# Nanobody swaps against a Sphingomonas KfrA domain protein

The target, a KfrA N-terminal DNA-binding domain-containing protein from unclassified Sphingomonas: MSDTGNGRSTVERALSIARTGTARSIADIRTQLRNEGYDSVEPETAGQSIKVQLKKLIAARLAESGTP

The starting nanobody: QVQLQESGGGLVQAGGSLRLSCAASGTIHGVLFMGWYRQAPGKEREFVAAIIFFVELKYADSVKGRFTISRDNAKNTVYLQMNSLKPEDTAVYYCAVLIQGPPGDDTKTYWGQGTQVTVSS

Predicted complex (target, then binder):
């Protein structure tokens, strides 16, 4: 199991959820991370850089779906 | 609230060109993408083209090389230049914008009313 408060694992999973899942917002990603048992979800996803990256991945996935 | 108004649709012969416009008005913050979708009779709405974060362009495979999405300096208007039109491009074309909503960073999609494009053979 992950996770020892190591942000790399949490950030990597956040990016994967944004890219391939069904999340429509950063809040959705954080909820899924908490449900999957990750620690330090909000601190690890609070930075400006990671937020922009997550939003961009969500937006690209939603745009191509036909039902954004 | 955001309001979208499409224009530029019409009847054109195969091989022709049309340019669609989508003007956005209202409270325009946190735009994640603006894009074009289309729905032909009896079919599901499908993706055509989008600008992501005002910089990254995406196209459906069926329109690559023929359609170009762009925006003007006002960033509240996007265009779809449609060249080499085919009868299978016949559809109602809709503009959409995805905006990060106020509470909790949720996103919301706003749609225009649609503009008809008819390509005759």
């Amino acid at each position: 199991m992950s996770d020892t408060g190591n942000g790399r694992s949490t950030v990597e999973r956040a990016l994967s959820i944004a890219r391939t899942g069904t999340a429509r917002s950063i809040a959705d990603i954080r909820t899924q991370l908490r449900n999957e048992g990750y620690d330090s979800v909000e601190p690890e996803t609070a930075g400006q850089s990671i937020k922009v990256q997550l939003k961009k991945l969500i937006a690209a996935r939603l745009a191509e779906s036909g039902t954004p | 609230q955001v309001q979208l108004q499409e224009s530029g649709g019409g009847l054109v012969q195969a091989g022709g060109s049309l340019r669609l416009s989508c003007a956005a008005s209202g409270t325009i913050h946190g735009v994640l993408f603006m894009g074009w979708y289309r729905q032909a009779p009896g079919k599901e709405r499908e993706f055509v083209a989008a600008i992501i974060f005002f910089v990254e362009l995406k196209y459906a495979d069926s329109v690559k090389g023929r359609f170009t999405i762009s925006r003007d300096n006002a960033k509240n208007t996007v265009y779809l230049q449609m060249n080499s039109l085919k009868p299978e491009d016949t559809a109602v074309y809709y503009c959409a914008v995805l905006i990060q909503g106020p509470p909790g960073d949720d996103t919301k999609t706003y749609w225009g009313q649609g503009t008809q494009v008819t390509v005759s053979s």

The site ran along a target helix from K55 to E64, with loop residues R24, G66 and P68 nearby. The binder's F33, Y37, F47 and I52 covered the helix, while CDR3 reached target R24, K55 and P68. Numbering is sequential along each chain.

All structures and binding outcomes here were computed rather than measured. Each step was made on the baseline, the best design up to that point, and compared with it.

## Step 1: F53Y+K58Y+T109I

F53Y+K58Y+T109I was predicted to bind far more weakly and was dropped. Originally, F53 lay against target K55, K58 paired with target E64, and T109 hydrogen-bonded to target R24 and P68. The variant could not be placed reliably, so its contacts offered no explanation.

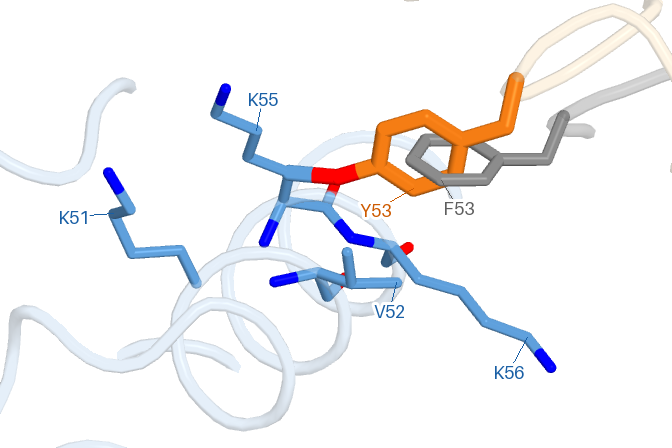
F53Y near target V52, K55 and K56, with the old side chain gray, the new one orange and target residues blue. These views use one predicted model apiece and draw its polar contacts as dashes; the description keeps to bonds found in a majority of the models.

## Step 2: L98P+D106R

The predicted effect of L98P+D106R was negative. R106 removed an acid near target D28 but found no lasting partner, and position 98 only grazed the target with either residue. Proline may have distorted CDR3, though the contacts did not settle this.

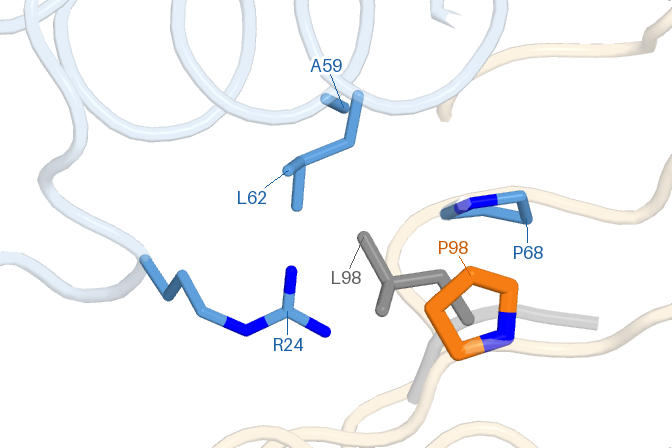
L98P beside target R24, A59, L62 and P68.

## Step 3: L32Q+Q100D+T107W

L32Q+Q100D+T107W was computed to be unfavorable. D100 formed a salt bridge with target K55, and W107 covered target K55, I58 and A59. However, position 32 let go of that lysine and F33 lost target L62 and P68, which perhaps outweighed the gains.

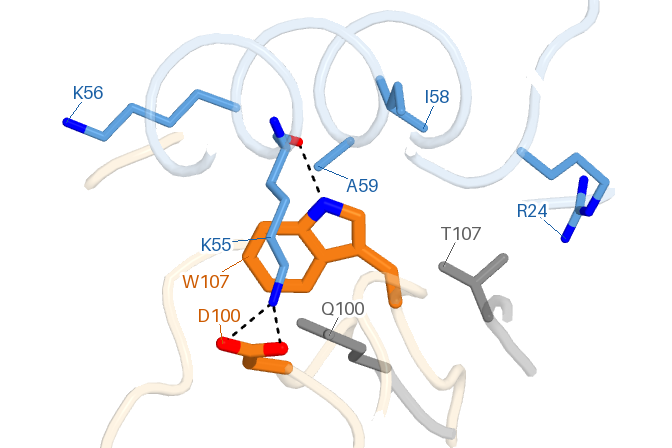
T107W and Q100D with target R24, K55, I58 and A59.

## Step 4: L32F+T107I

With L32F+T107I, predicted binding was much weaker. Position 32 moved from target K55 to A59, and I107 rested on target R24 and I58. F33 lost target A59, L62 and P68, suggesting that the new ring competed with its neighbor.

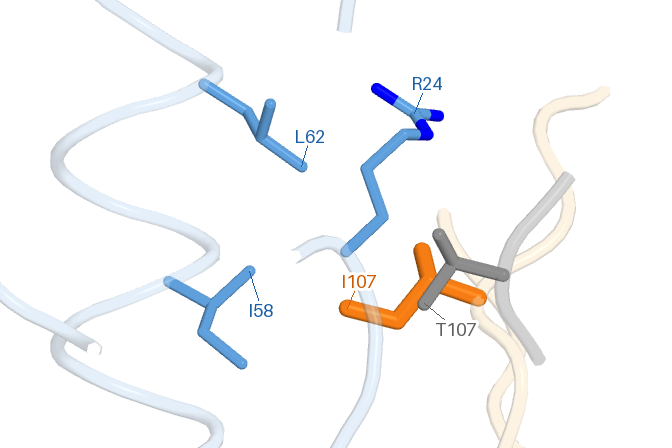
T107I near target R24, I58 and L62.

## Step 5: F53I+E56D

F53I+E56D was computed to be neutral, leaving the starting design as the baseline. I53 added packing on target K56, and D56 formed a salt bridge with it. Q100 stopped packing against target K55, possibly offsetting those gains.

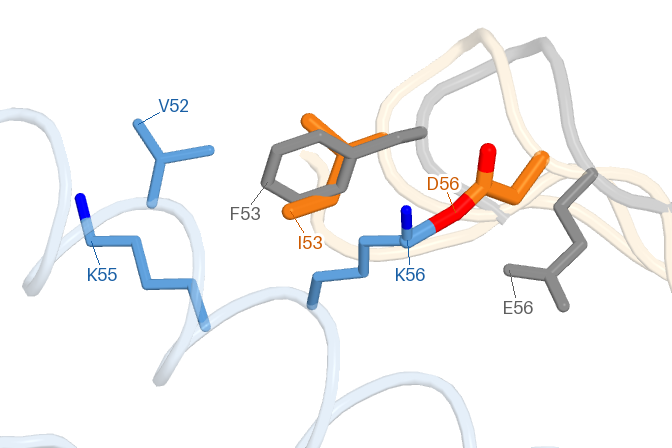
F53I and E56D beside target V52, K55 and K56.

## Step 6: F53L+F54G

F53L+F54G was predicted to bind more tightly and became the baseline. L53 reached target K56 as well as K55, and I52 gained target K56 and A60. Position 54 had no stable contact either way. Step 5 had produced similar packing without benefit, so leucine's shape or glycine's backbone freedom may have mattered.

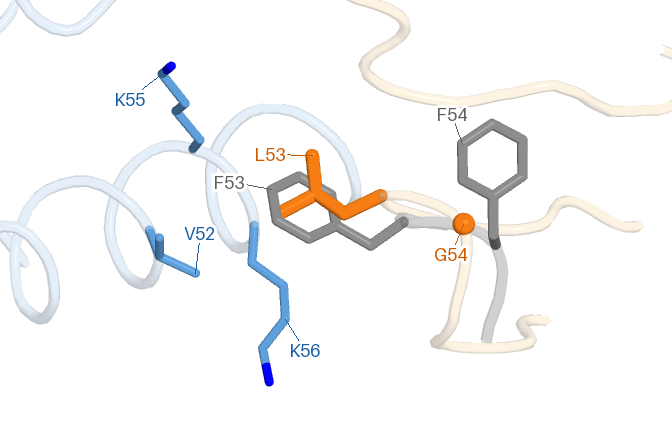
F53L and F54G near target V52, K55 and K56.

## Step 7: K58R+Q100E

The predicted effect of K58R+Q100E was positive, and both swaps were kept. K58 had only brushed target E64 in the baseline, whereas R58 made a salt bridge. E100 likewise turned a marginal contact into a salt bridge with target K55, against which L32 also settled. Matching charges at both ends of the helical site plausibly helped.

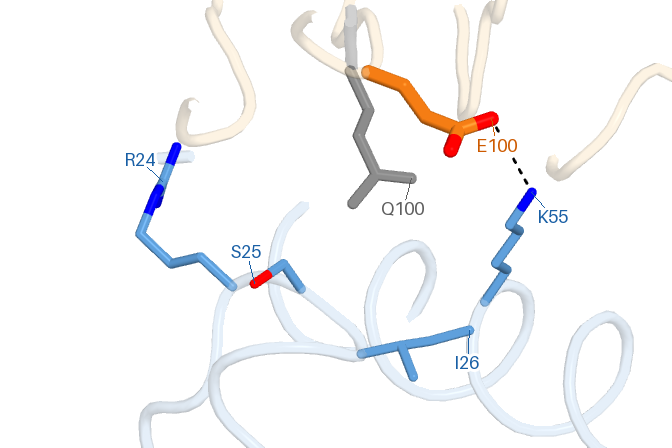
Q100E among target R24, S25, I26 and K55.

## Step 8: F33W+L53F

F33W+L53F was computed to be strongly unfavorable. W33 kept the old ring's partners and hydrogen-bonded to the backbone of target A59, while F53 touched target K55 and K56. Yet I52 lost target K56 and A59, and L32 lost target K55. The larger rings may have pushed their neighbors off the helix.

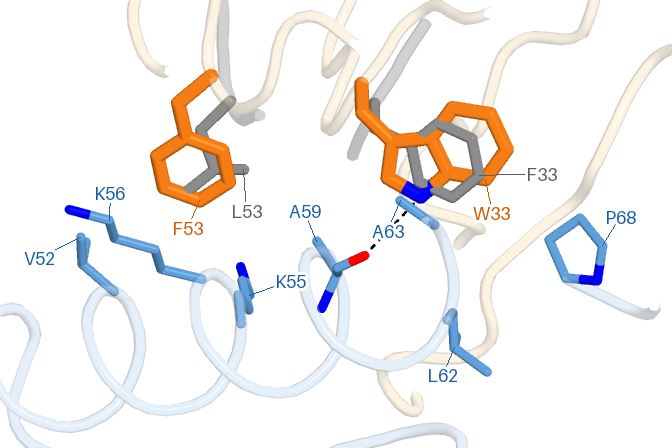
F33W and L53F against target K55, K56, A59, L62, A63 and P68.

## Step 9: I52G+T109Y

Predicted binding fell sharply with I52G+T109Y. Glycine gave up the packing of I52 on target K56, A59 and A60. Y109 spread across target R24, L62 and P68, but F33 lost that proline and Y37 lost its hydrogen bond to target A63. Either a cavity or crowding could have been responsible.

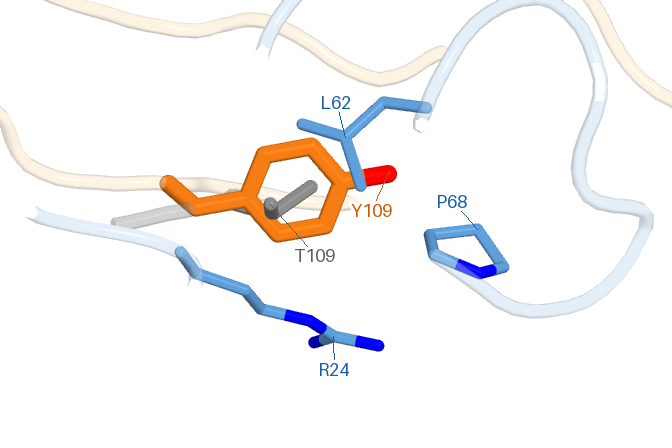
T109Y near target R24, L62 and P68, with the old binder laid onto the new pose.

## Step 10: V31I+G54Y+L57K

V31I+G54Y+L57K left predicted binding about the same and was not adopted. None of these positions held a lasting target contact before or after, which probably explained their tolerance.

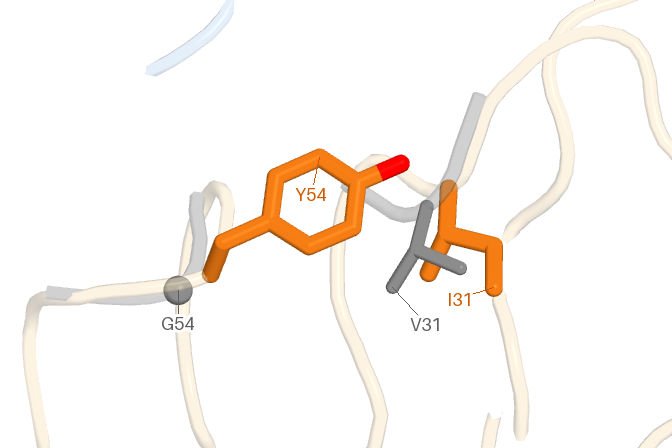
G54Y and V31I, with no target residue close enough to draw.

## Step 11: E100G+T107F

E100G+T107F was predicted to bind more weakly. Glycine removed the salt bridge to target K55, while F107 traded a hydrogen bond to target R24 for packing on target R24, S25, K55 and I58. The broader contact apparently did not repay the lost polar interactions.

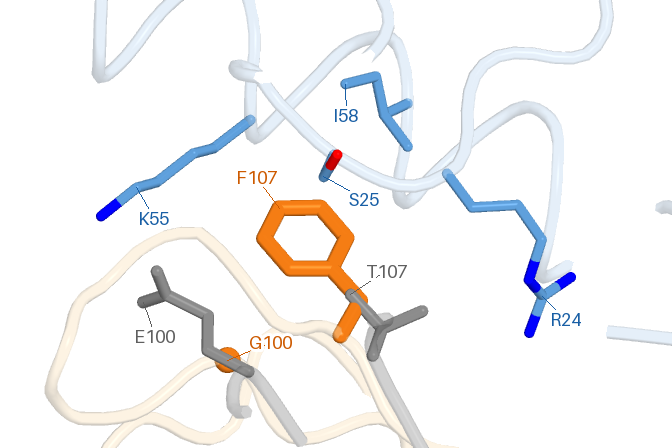
T107F and E100G with target R24, S25, K55 and I58.

## Step 12: F33V+L53Q+E100K

F33V+L53Q+E100K had a large negative predicted effect. V33 retained target A59 and A63 but fell short of L62 and P68. K100 lost the salt bridge to target K55, which would be expected to repel it. A new hydrogen bond from Q53 to the backbone of target K56 evidently could not compensate.

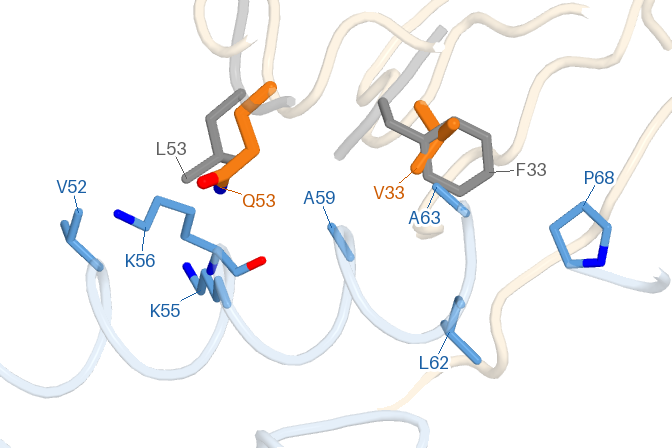
F33V and L53Q along target K55, K56, A59, L62, A63 and P68.

## Step 13: R58L+D106N

The computed effect of R58L+D106N was negligible, so the baseline stood. L58 replaced the salt bridge with packing on target A60 and E64, and N106 removed a like charge near target D28. Either both swaps were tolerated or their effects cancelled.

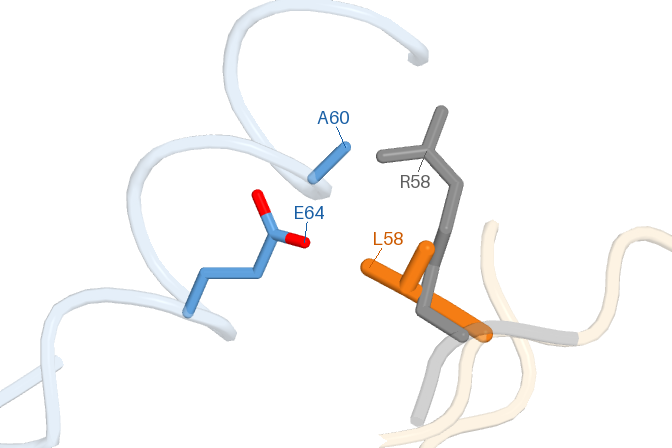
R58L beside target A60 and E64.

## Step 14: F33W+A50P

F33W+A50P was computed to be highly unfavorable. In the baseline, F33 sat on target A59, L62, A63 and P68, and A50 just reached target A63. The variant gave no dependable binding geometry, so crowding by tryptophan or strand distortion by proline remained conjecture.

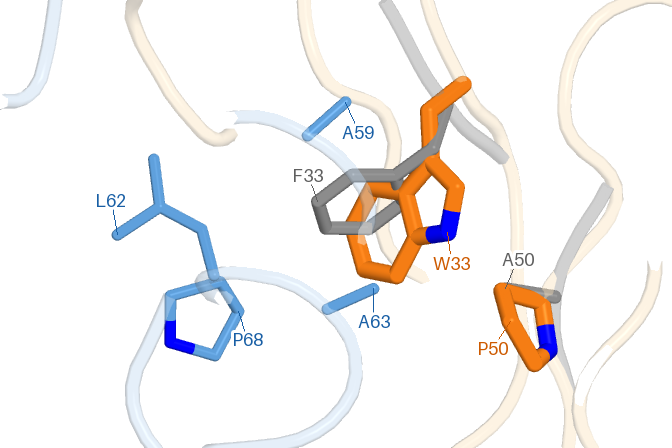
F33W and A50P laid onto the earlier design's pose, near target A59, L62, A63 and P68.

## Step 15: F33I+A50R

Far weaker binding was predicted for F33I+A50R. The swaps removed the ring spanning target A59 to P68 and put a long, charged side chain where alanine had skimmed target A63. Either could have spoiled this nonpolar patch, but the model was too uncertain to assign new contacts.

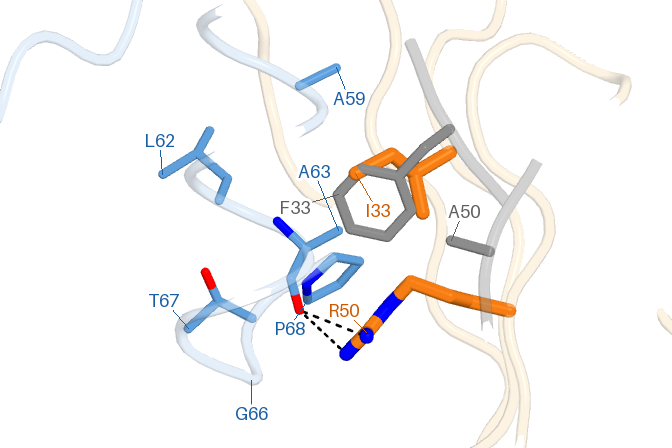
F33I and A50R near target A59, L62, A63 and P68.

## Step 16: F33V+I52M+T109M

For F33V+I52M+T109M, the predicted effect was strongly negative. F33 and I52 had covered the target helix, and T109 had held target P68. With all three reshaped and no trustworthy placement, the loss could not be traced to one swap.

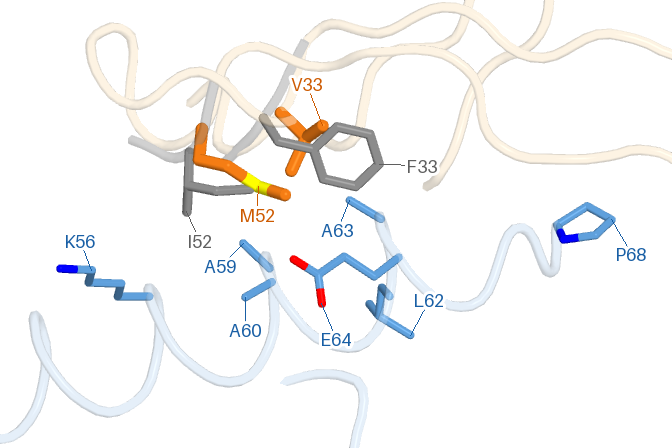
I52M and F33V near target K56, A59, A60, L62, A63 and P68.

## Step 17: D105R+T107V+T109I

D105R+T107V+T109I was computed to be favorable and was carried forward. V107 and I109 gave up the threonines' hydrogen bonds and lay against target R24 and P68, respectively. R105 stayed clear of the target, like the aspartate before it, but D106 gained a salt bridge to target R24. That pairing and the compact nonpolar contacts may have outweighed L32 leaving target K55 and F33 leaving target A59.

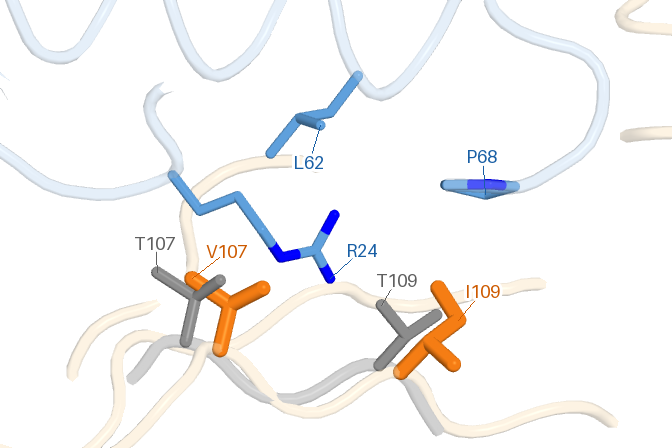
T109I and T107V beside target R24, L62 and P68.

## The resulting design: F53L+F54G+K58R+Q100E+D105R+T107V+T109I

The best design combined steps 6, 7 and 17. It had a confidently modelled interface and was predicted to bind far more tightly than the start.

Its sequence: QVQLQESGGGLVQAGGSLRLSCAASGTIHGVLFMGWYRQAPGKEREFVAAIILGVELRYADSVKGRFTISRDNAKNTVYLQMNSLKPEDTAVYYCAVLIEGPPGRDVKIYWGQGTQVTVSS

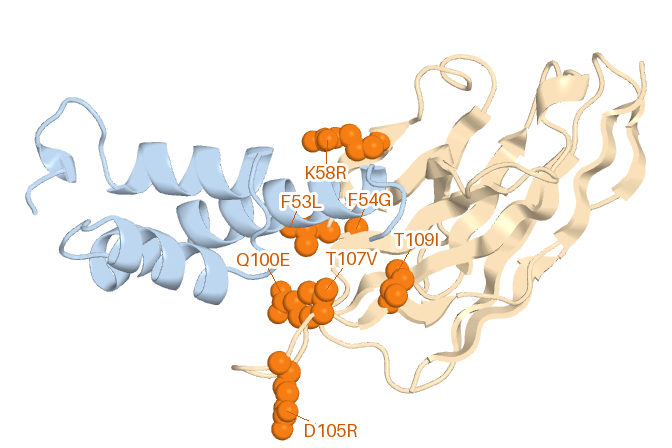
The whole final complex, with the target pale blue, the binder pale orange and side chains that differ from the start as orange spheres.

## What this target wants from a binder

Because swaps always came in groups, preferences at single positions are inferences. The predictions favored a nonpolar center, with binder F33 on target L62, A63 and P68, I52 on target K56, A59 and A60, and L53 along target K55 and K56. The binder's framework aromatics Y37, F47 and W111 completed this surface but were never varied.

Around that center, the predictions favored complementary charges: binder E100, E56 and D106 facing target K55, K56 and R24, respectively, and R58 facing target E64, although leucine at 58 was tolerated alongside D106N. Compact branched side chains at binder positions 107 and 109 suited target R24 and P68, while 31, 54 and 57 appeared permissive.

The predictions disfavored every design that replaced binder F33 or I52, put an aromatic at 107 or 109, introduced proline, or removed the acid from E100. Extra contacts were a poor guide, since several variants gained them while loosening the central packing and were predicted to bind more weakly.